# Design review: a nanobody against alkaline-shock protein

The target was alkaline-shock protein from Eubacteriales.

Target sequence: MSGKFDNSRGNVKIANSVIAKIAGYAATSCYGVVGMATSGGKDGIAKLLKREMMDRGVKVKLGENGIDISLYIIVEYGTNINAIGEVIRSSVKYKVEEMSGLNVNTVDVNVEGIRVN

Starting nanobody, numbered sequentially along the chain: QLQLVESGGGLVQAGGSMRLSCAASGSISNKLMGWHRQAPGKQRELVAAIILDYPFYDDSVKGRFTISRDNTKNTVYLQMNSLKVEDTAVYYCARLIVTINGYKPYWGQGTQVTVSS

Predicted complex (target, then binder):
């Protein structure tokens, strides 16, 4: 279930997009994260998203006790993926709950690619 | 309670520009903020919203209106360009809290914008 604005035009999509933007912002603020990527769809090819579109690298699903978030990211070469995964999950959960007021059940982090300088 | 005071409204000719300001009594840096408008005899509708650096716009104002924020001044702005007579309304600043059933707006007092032909 996503939120609704007084203006009924597109309310559900805007609320989901707000949550996705918060999540993307929190994830990309973590050290070692280059940016968000397209989700691993049928094509299987990840692309680095522009900051304005980084919500497209986030899937938001309403669960029974809150929301579930799946993140698709590109990380910098040499990043400790296990360590950064915990930081990302914690930061995203905290920021989304703080800014939306909704409970976050899970944050799933998917590394779609590694940027080599 | 976060208090919101709008200013900057007035009379403007069609095609003109106007900038609205919304001064908040406290920090807005991690809050979803928005502008709504209400024309006479019509429902209040969302015009624009902003979370962090990410704006959202109703289709009727895309390309003409720009929402922004200054977190050091706890102020939200709405720059309105290429104004049309149908933009005539009372404009309300709001704090928006997303909930499972929608969102809860916390309104300012409103500022009148009148666009003359």
């Amino acid at each position: 279930m996503s939120g609704k604005f007084d203006n009924s035009r597109g309310n559900v999509k805007i609320a989901n997009s707000v949550i996705a933007k918060i999540a993307g912002y929190a994830a990309t603020s973590c050290y070692g994260v280059v940016g968000m990527a397209t989700s691993g769809g049928k094509d299987g090819i990840a692309k680095l998203l522009k900051r304005e579109m980084m919500d497209r690298g986030v899937k938001v699903k309403l669960g029974e006790n809150g929301i579930d978030i799946s993140l698709y990211i590109i990380v910098e070469y040499g990043t400790n993926i296990n360590a950064i995964g915990e930081v990302i999950r914690s930061s995203v959960k905290y920021k989304v709950e703080e800014m939306s007021g909704l409970n976050v059940n899970t944050v799933d982090v998917n590394v779609e690619g590694i940027r080599v300088n | 309670q976060l208090q919101l005071v709008e200013s900057g409204g007035g009379l403007v000719q069609a095609g003109g520009s106007m900038r609205l300001s919304c001064a908040a009594s406290g920090s807005i840096s991690n809050k979803l903020m928005g502008w709504h408008r209400q024309a006479p005899g019509k429902q209040r509708e969302l015009v624009a919203a902003i979370i962090l650096d990410y704006p959202f716009y109703d289709d009727s104002v895309k390309g003409r209106f720009t929402i922004s924020r200054d977190n050091t001044k706890n102020t939200v702005y709405l720059q309105m360009n290429s104004l049309k007579v149908e933009d005539t309304a009372v404009y309300y600043c709001a704090r928006l809290i997303v909930t499972i059933n929608g969102y809860k707006p916390y309104w300012g007092q409103g500022t009148q914008v009148t666009v003359s032909s």

All structures were modeled, so every effect on binding is a prediction rather than a measurement.

## Round 1: Y to E at position 54

With this change, the binder was predicted to lose affinity relative to the starting design, which remained the current lead. Y54, in the binder's CDR2 loop, had rested against target K21, Y25, R51 and M54, whereas the variant could not be placed reliably. A negative charge near K21 and R51 apparently could not replace the ring's packing.

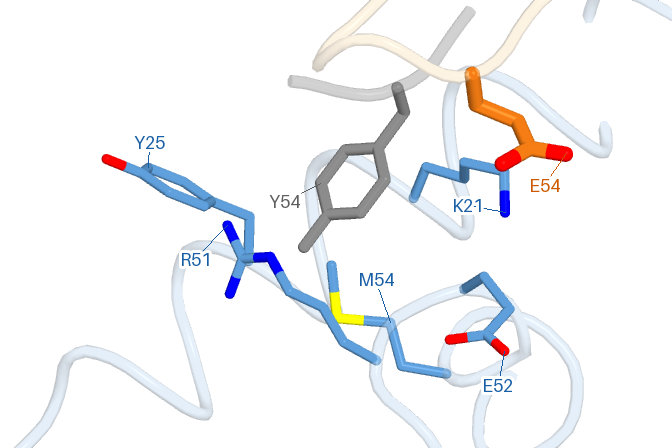
Y to E at position 54, with the old side chain gray, the new one orange, and target K21, Y25, R51 and M54 blue. The close-ups each come from a single predicted structure, whose polar contacts are dashed; a bond that most other predictions lack is treated as absent in the text.

## Round 2: Y to W at position 103

There was reason to expect weaker binding from this change. Y103, in CDR3, had hydrogen-bonded to the backbone of target D6. The variant had no dependable pose, possibly because the larger ring fitted poorly.

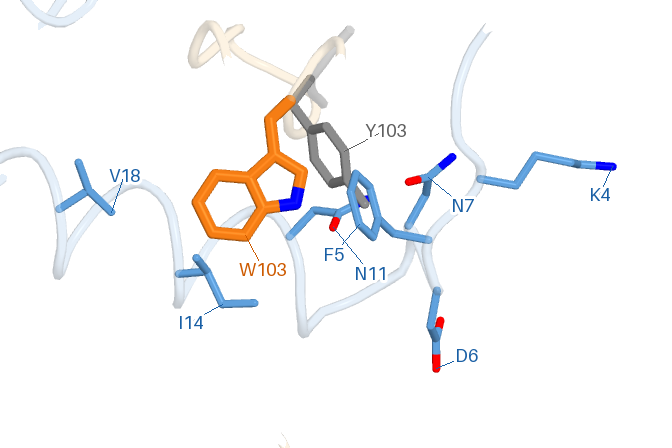
Y to W at position 103, near target D6, N11 and I14.

## Round 3: D to M at position 58

Neither this variant nor the current lead emerged as the better predicted binder, so D58 stayed. Its salt bridge to target R9 gave way to a glancing contact with I14, while the pose shifted and binder I51 reached target V18. Either the bridge mattered little or the new packing offset its loss.

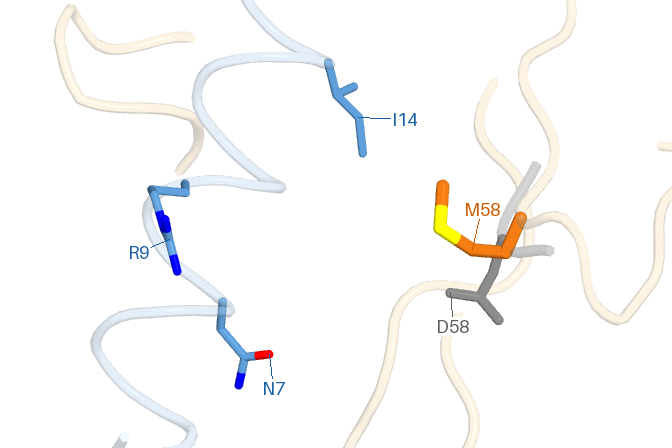
D to M at position 58, near target N7, R9 and I14.

## Round 4: L to I at position 52, Y to Q at position 54

Assessed together, these changes left the binder below the current lead in predicted affinity. Binder L52 had lain against target Y25 and M99, beside the patch covered by binder Y54. No reliable pose remained, and the altered branching could not be separated from the lost ring.

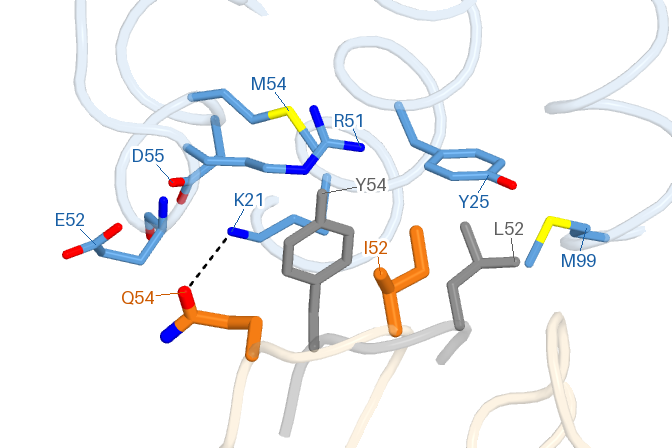
L to I at position 52 and Y to Q at position 54, near target K21, Y25, R51 and M99.

## Round 5: Y to F at position 103, P to R at position 105

This pair raised predicted affinity, and the variant became the current lead. F103 gave up the hydrogen bond to target D6 and settled against N11, I14 and A15. Where P105 had only grazed target D6, R105 formed a salt bridge with it and a hydrogen bond to N11.

The pose also shifted, bringing binder F56 onto target I14 and binder V98 onto target L102. Nonpolar packing and charge pairing may both have helped, but neither change was tested alone.

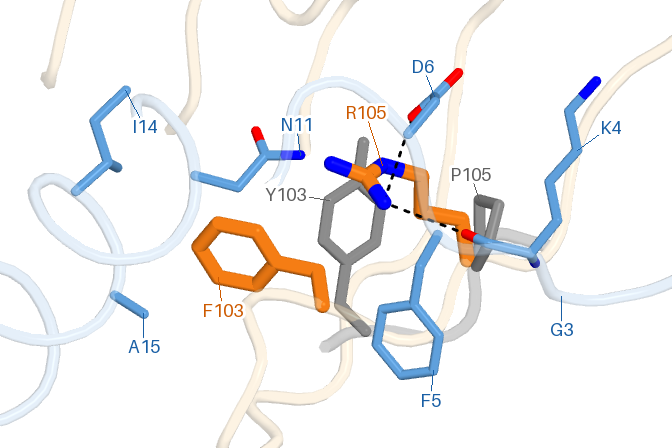
Y to F at position 103 and P to R at position 105, near target D6, N11, I14 and A15.

## Round 6: Y to A at position 54, R to K at position 105

This variant showed greatly reduced binding in the predictions. Binder Y54 had contacted target K21 and M54 and hydrogen-bonded to R51. Alanine removed that ring, while lysine kept the charge of R105 with less hydrogen-bonding capacity. No credible pose emerged, and either change could have contributed.

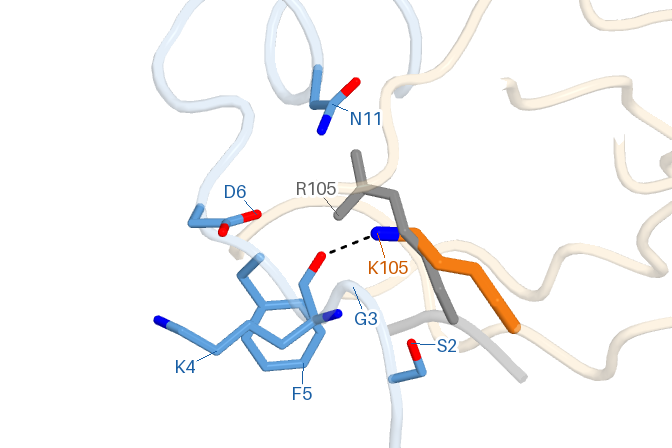
R to K at position 105, near target F5, D6 and N11.

## Round 7: Y to V at position 54

After this change, the binder was expected to lose much of the current lead's affinity. The model could not position it with confidence. Valine is hydrophobic, but was probably too short to span target K21, R51 and M54 as the ring had.

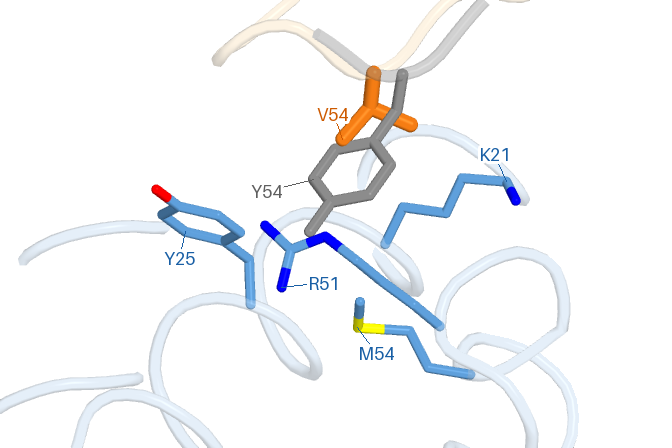
Y to V at position 54, near target K21, Y25, R51 and M54.

## Round 8: F to W at position 56

The modeling gave reason to expect far weaker binding. Binder F56 had sat against I14, S17, V18 and K21 on a target helix. Tryptophan yielded no trustworthy pose, suggesting little room there for a larger ring.

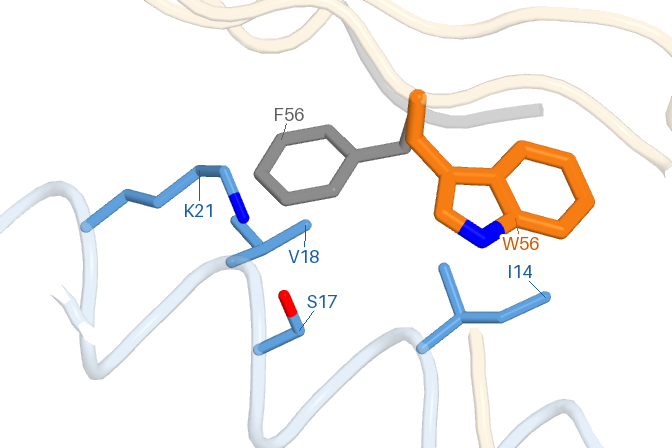
F to W at position 56, near target I14, S17, V18 and K21.

## Round 9: N to T at position 30, L to P at position 52

Between this variant and the current lead, the lead was by far the better predicted binder. Binder N30 had only brushed target E98 and M99, while L52 had packed against Y25 and M99. Proline may have cost that packing and distorted CDR2, but the variant's pose was uncertain and neither change was isolated.

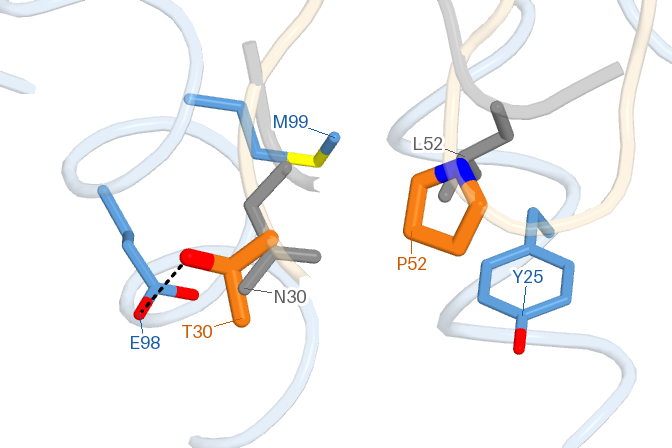
N to T at position 30 and L to P at position 52, near target Y25, E98 and M99.

## Round 10: T to I at position 99

On assessment, this variant far outperformed the current lead in predicted binding and replaced it. Binder T99 had lightly touched target F5 and L102. I99 merely grazed L102, and binder V98 lost its contact with target S100. The contacts did not explain the gain, although a nonpolar side chain may have suited the surroundings or the loop's shape.

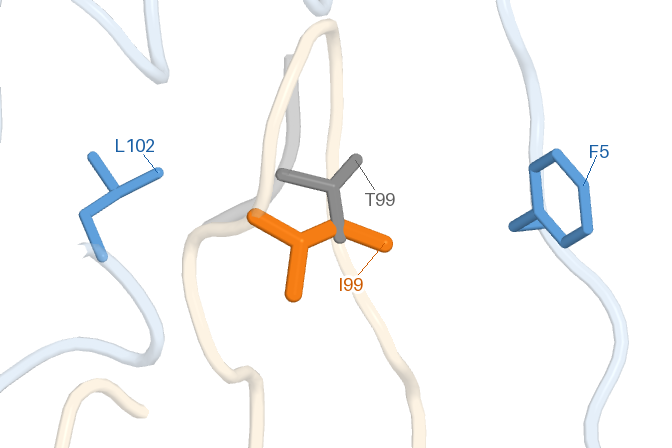
T to I at position 99, near target F5 and L102.

## Round 11: R to N at position 105

This change left predicted affinity about the same and was not kept. In the current lead, R105 lay against target F5 and no longer formed its salt bridge. N105 made a backbone-to-backbone hydrogen bond with target K4, as did binder F103 with target D6. Binder I99 and K104 also gained packing on target F5 and G3, respectively. Arginine therefore seemed replaceable here.

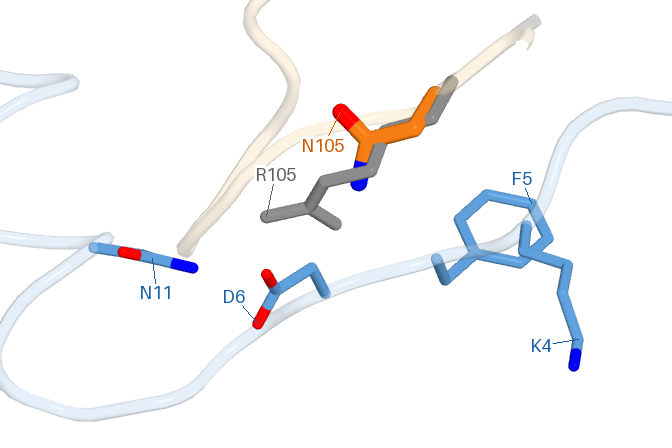
R to N at position 105, near target K4, F5, D6 and N11.

## Round 12: I to L at position 97, F to R at position 103

This variant showed sharply reduced computed binding. Binder I97 had contacted target S100, and F103 had covered target N11, I14 and A15. The variant had no reliable pose. A charge on that largely nonpolar patch was a plausible cause, though L97 may have contributed.

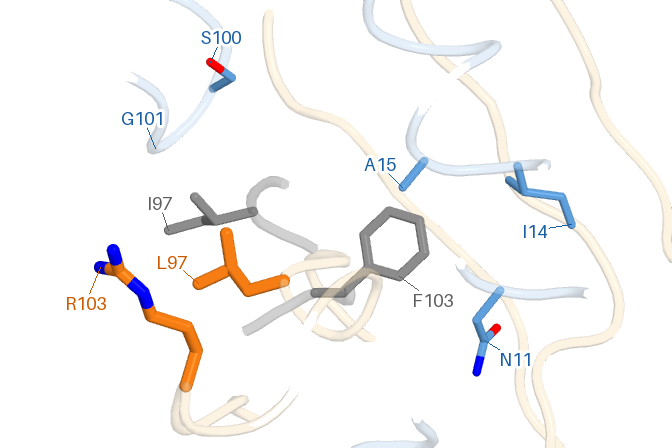
I to L at position 97 and F to R at position 103, overlaid on the earlier pose near target N11, I14, A15 and S100.

## Round 13: F to S at position 103

After this change, a large loss of affinity was predicted relative to the current lead. No convincing complex was modeled. Small, polar serine presumably could not replace the ring against target N11, I14 and A15.

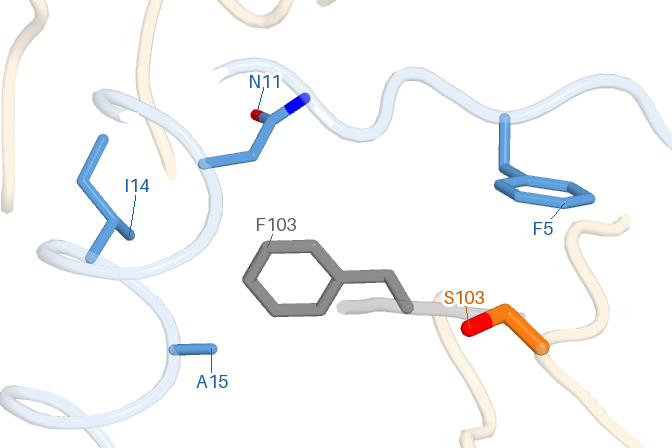
F to S at position 103, overlaid on the earlier pose near target N11, I14 and A15.

## Round 14: Y to F at position 54, F to E at position 103

There was reason to expect much weaker binding from this pair. Binder position 54 lost the hydroxyl that could bond to target R51, while position 103 traded its ring for a charge beside target I14 and A15. With no dependable pose to inspect, round 13 made the lost ring the likelier cause.

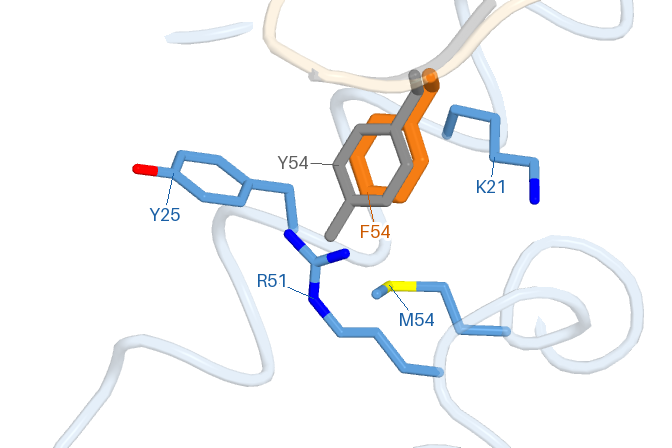
Y to F at position 54, near target K21, Y25, R51 and M54.

## Round 15: V to I at position 98, F to Y at position 103

Of the two designs, the current lead was the better predicted binder. I98 kept valine's contacts with target V18, I19, G101 and L102 and added A15. Y103 hydrogen-bonded to the backbone of target N11 and A15 and reached D6, but left I14. Elsewhere, binder R105 met target D6, and binder Y54 lost its hydrogen bond to target R51. The new bonds may not have repaid the cost of burying a hydroxyl, or I98 may have crowded its site.

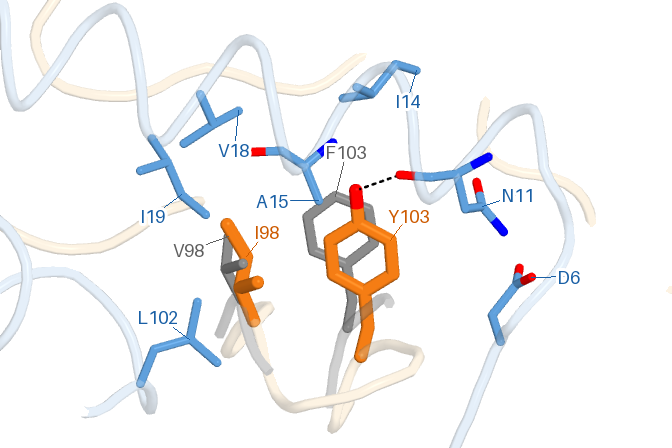
V to I at position 98 and F to Y at position 103, near target N11, I14, A15, V18 and L102.

## Round 16: F to N at position 56

When assessed, this variant fell far below the current lead in predicted affinity. N56 still touched target I14 and hydrogen-bonded to S17 and K21, but lost the ring's contact with V18. Polar bonds appeared to be a poor substitute for packing on this helix.

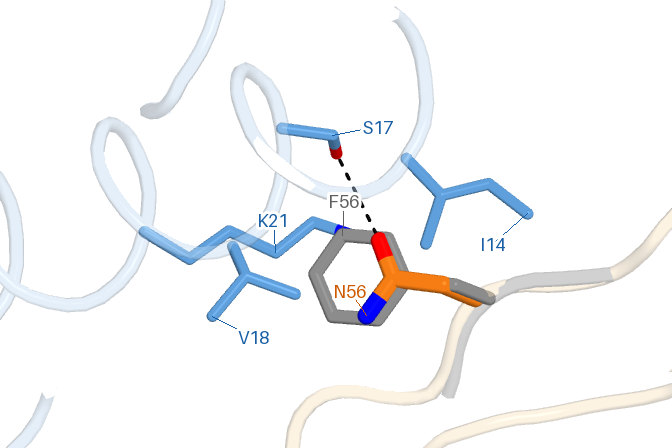
F to N at position 56, near target I14, S17, V18 and K21.

## Round 17: Y to F at position 54

Made alone, this change raised predicted affinity and was kept. F54 lost the hydrogen bond to target R51 but packed against it and Y25, while retaining K21 and M54. Binder D53 gained a salt bridge with R51, perhaps because removing the hydroxyl freed that arginine. This result also implicated E103 in the round 14 loss.

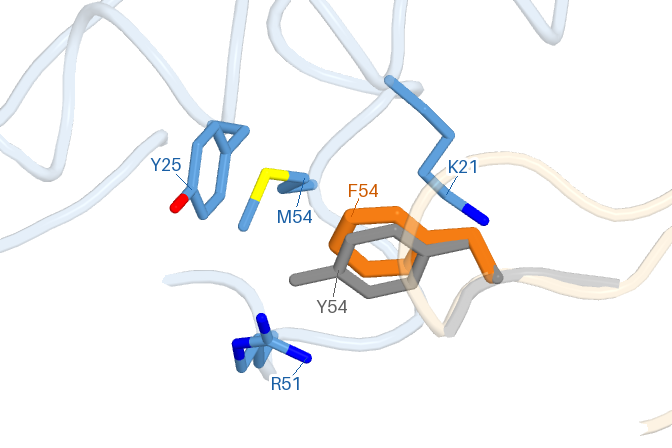
Y to F at position 54, near target K21, Y25, R51 and M54.

## The final design and what the target favors

The best design overall came from round 17: QLQLVESGGGLVQAGGSMRLSCAASGSISNKLMGWHRQAPGKQRELVAAIILDFPFYDDSVKGRFTISRDNTKNTVYLQMNSLKVEDTAVYYCARLIVIINGFKRYWGQGTQVTVSS

It carried F54, I99, F103 and R105, and was predicted to bind far better than the start, with a confidently modeled interface.

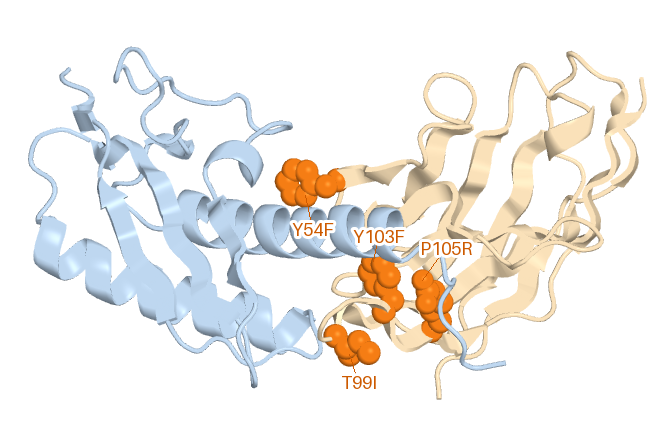
The final complex, with the target pale blue, the binder pale orange and the side chains that differ from the start as orange spheres.

The predictions favored nonpolar packing on the target's helices, with phenylalanine at binder positions 54, 56 and 103. F54 covered target K21, Y25, R51 and M54, beside the salt bridge from binder D53. F56 lay on target I14, S17, V18 and K21, and F103 on target N11, I14 and A15.

Binder I51 and L52 added packing around target M99, as did V98 and I100 around target L102, though none was varied alone. Isoleucine was strongly favored over threonine at binder position 99 despite little direct contact, while the charges at 58 and 105 appeared replaceable.

The predictions argued against small or polar replacements for the three rings, against tryptophan at 56 or 103, and against trading close packing for extra hydrogen bonds.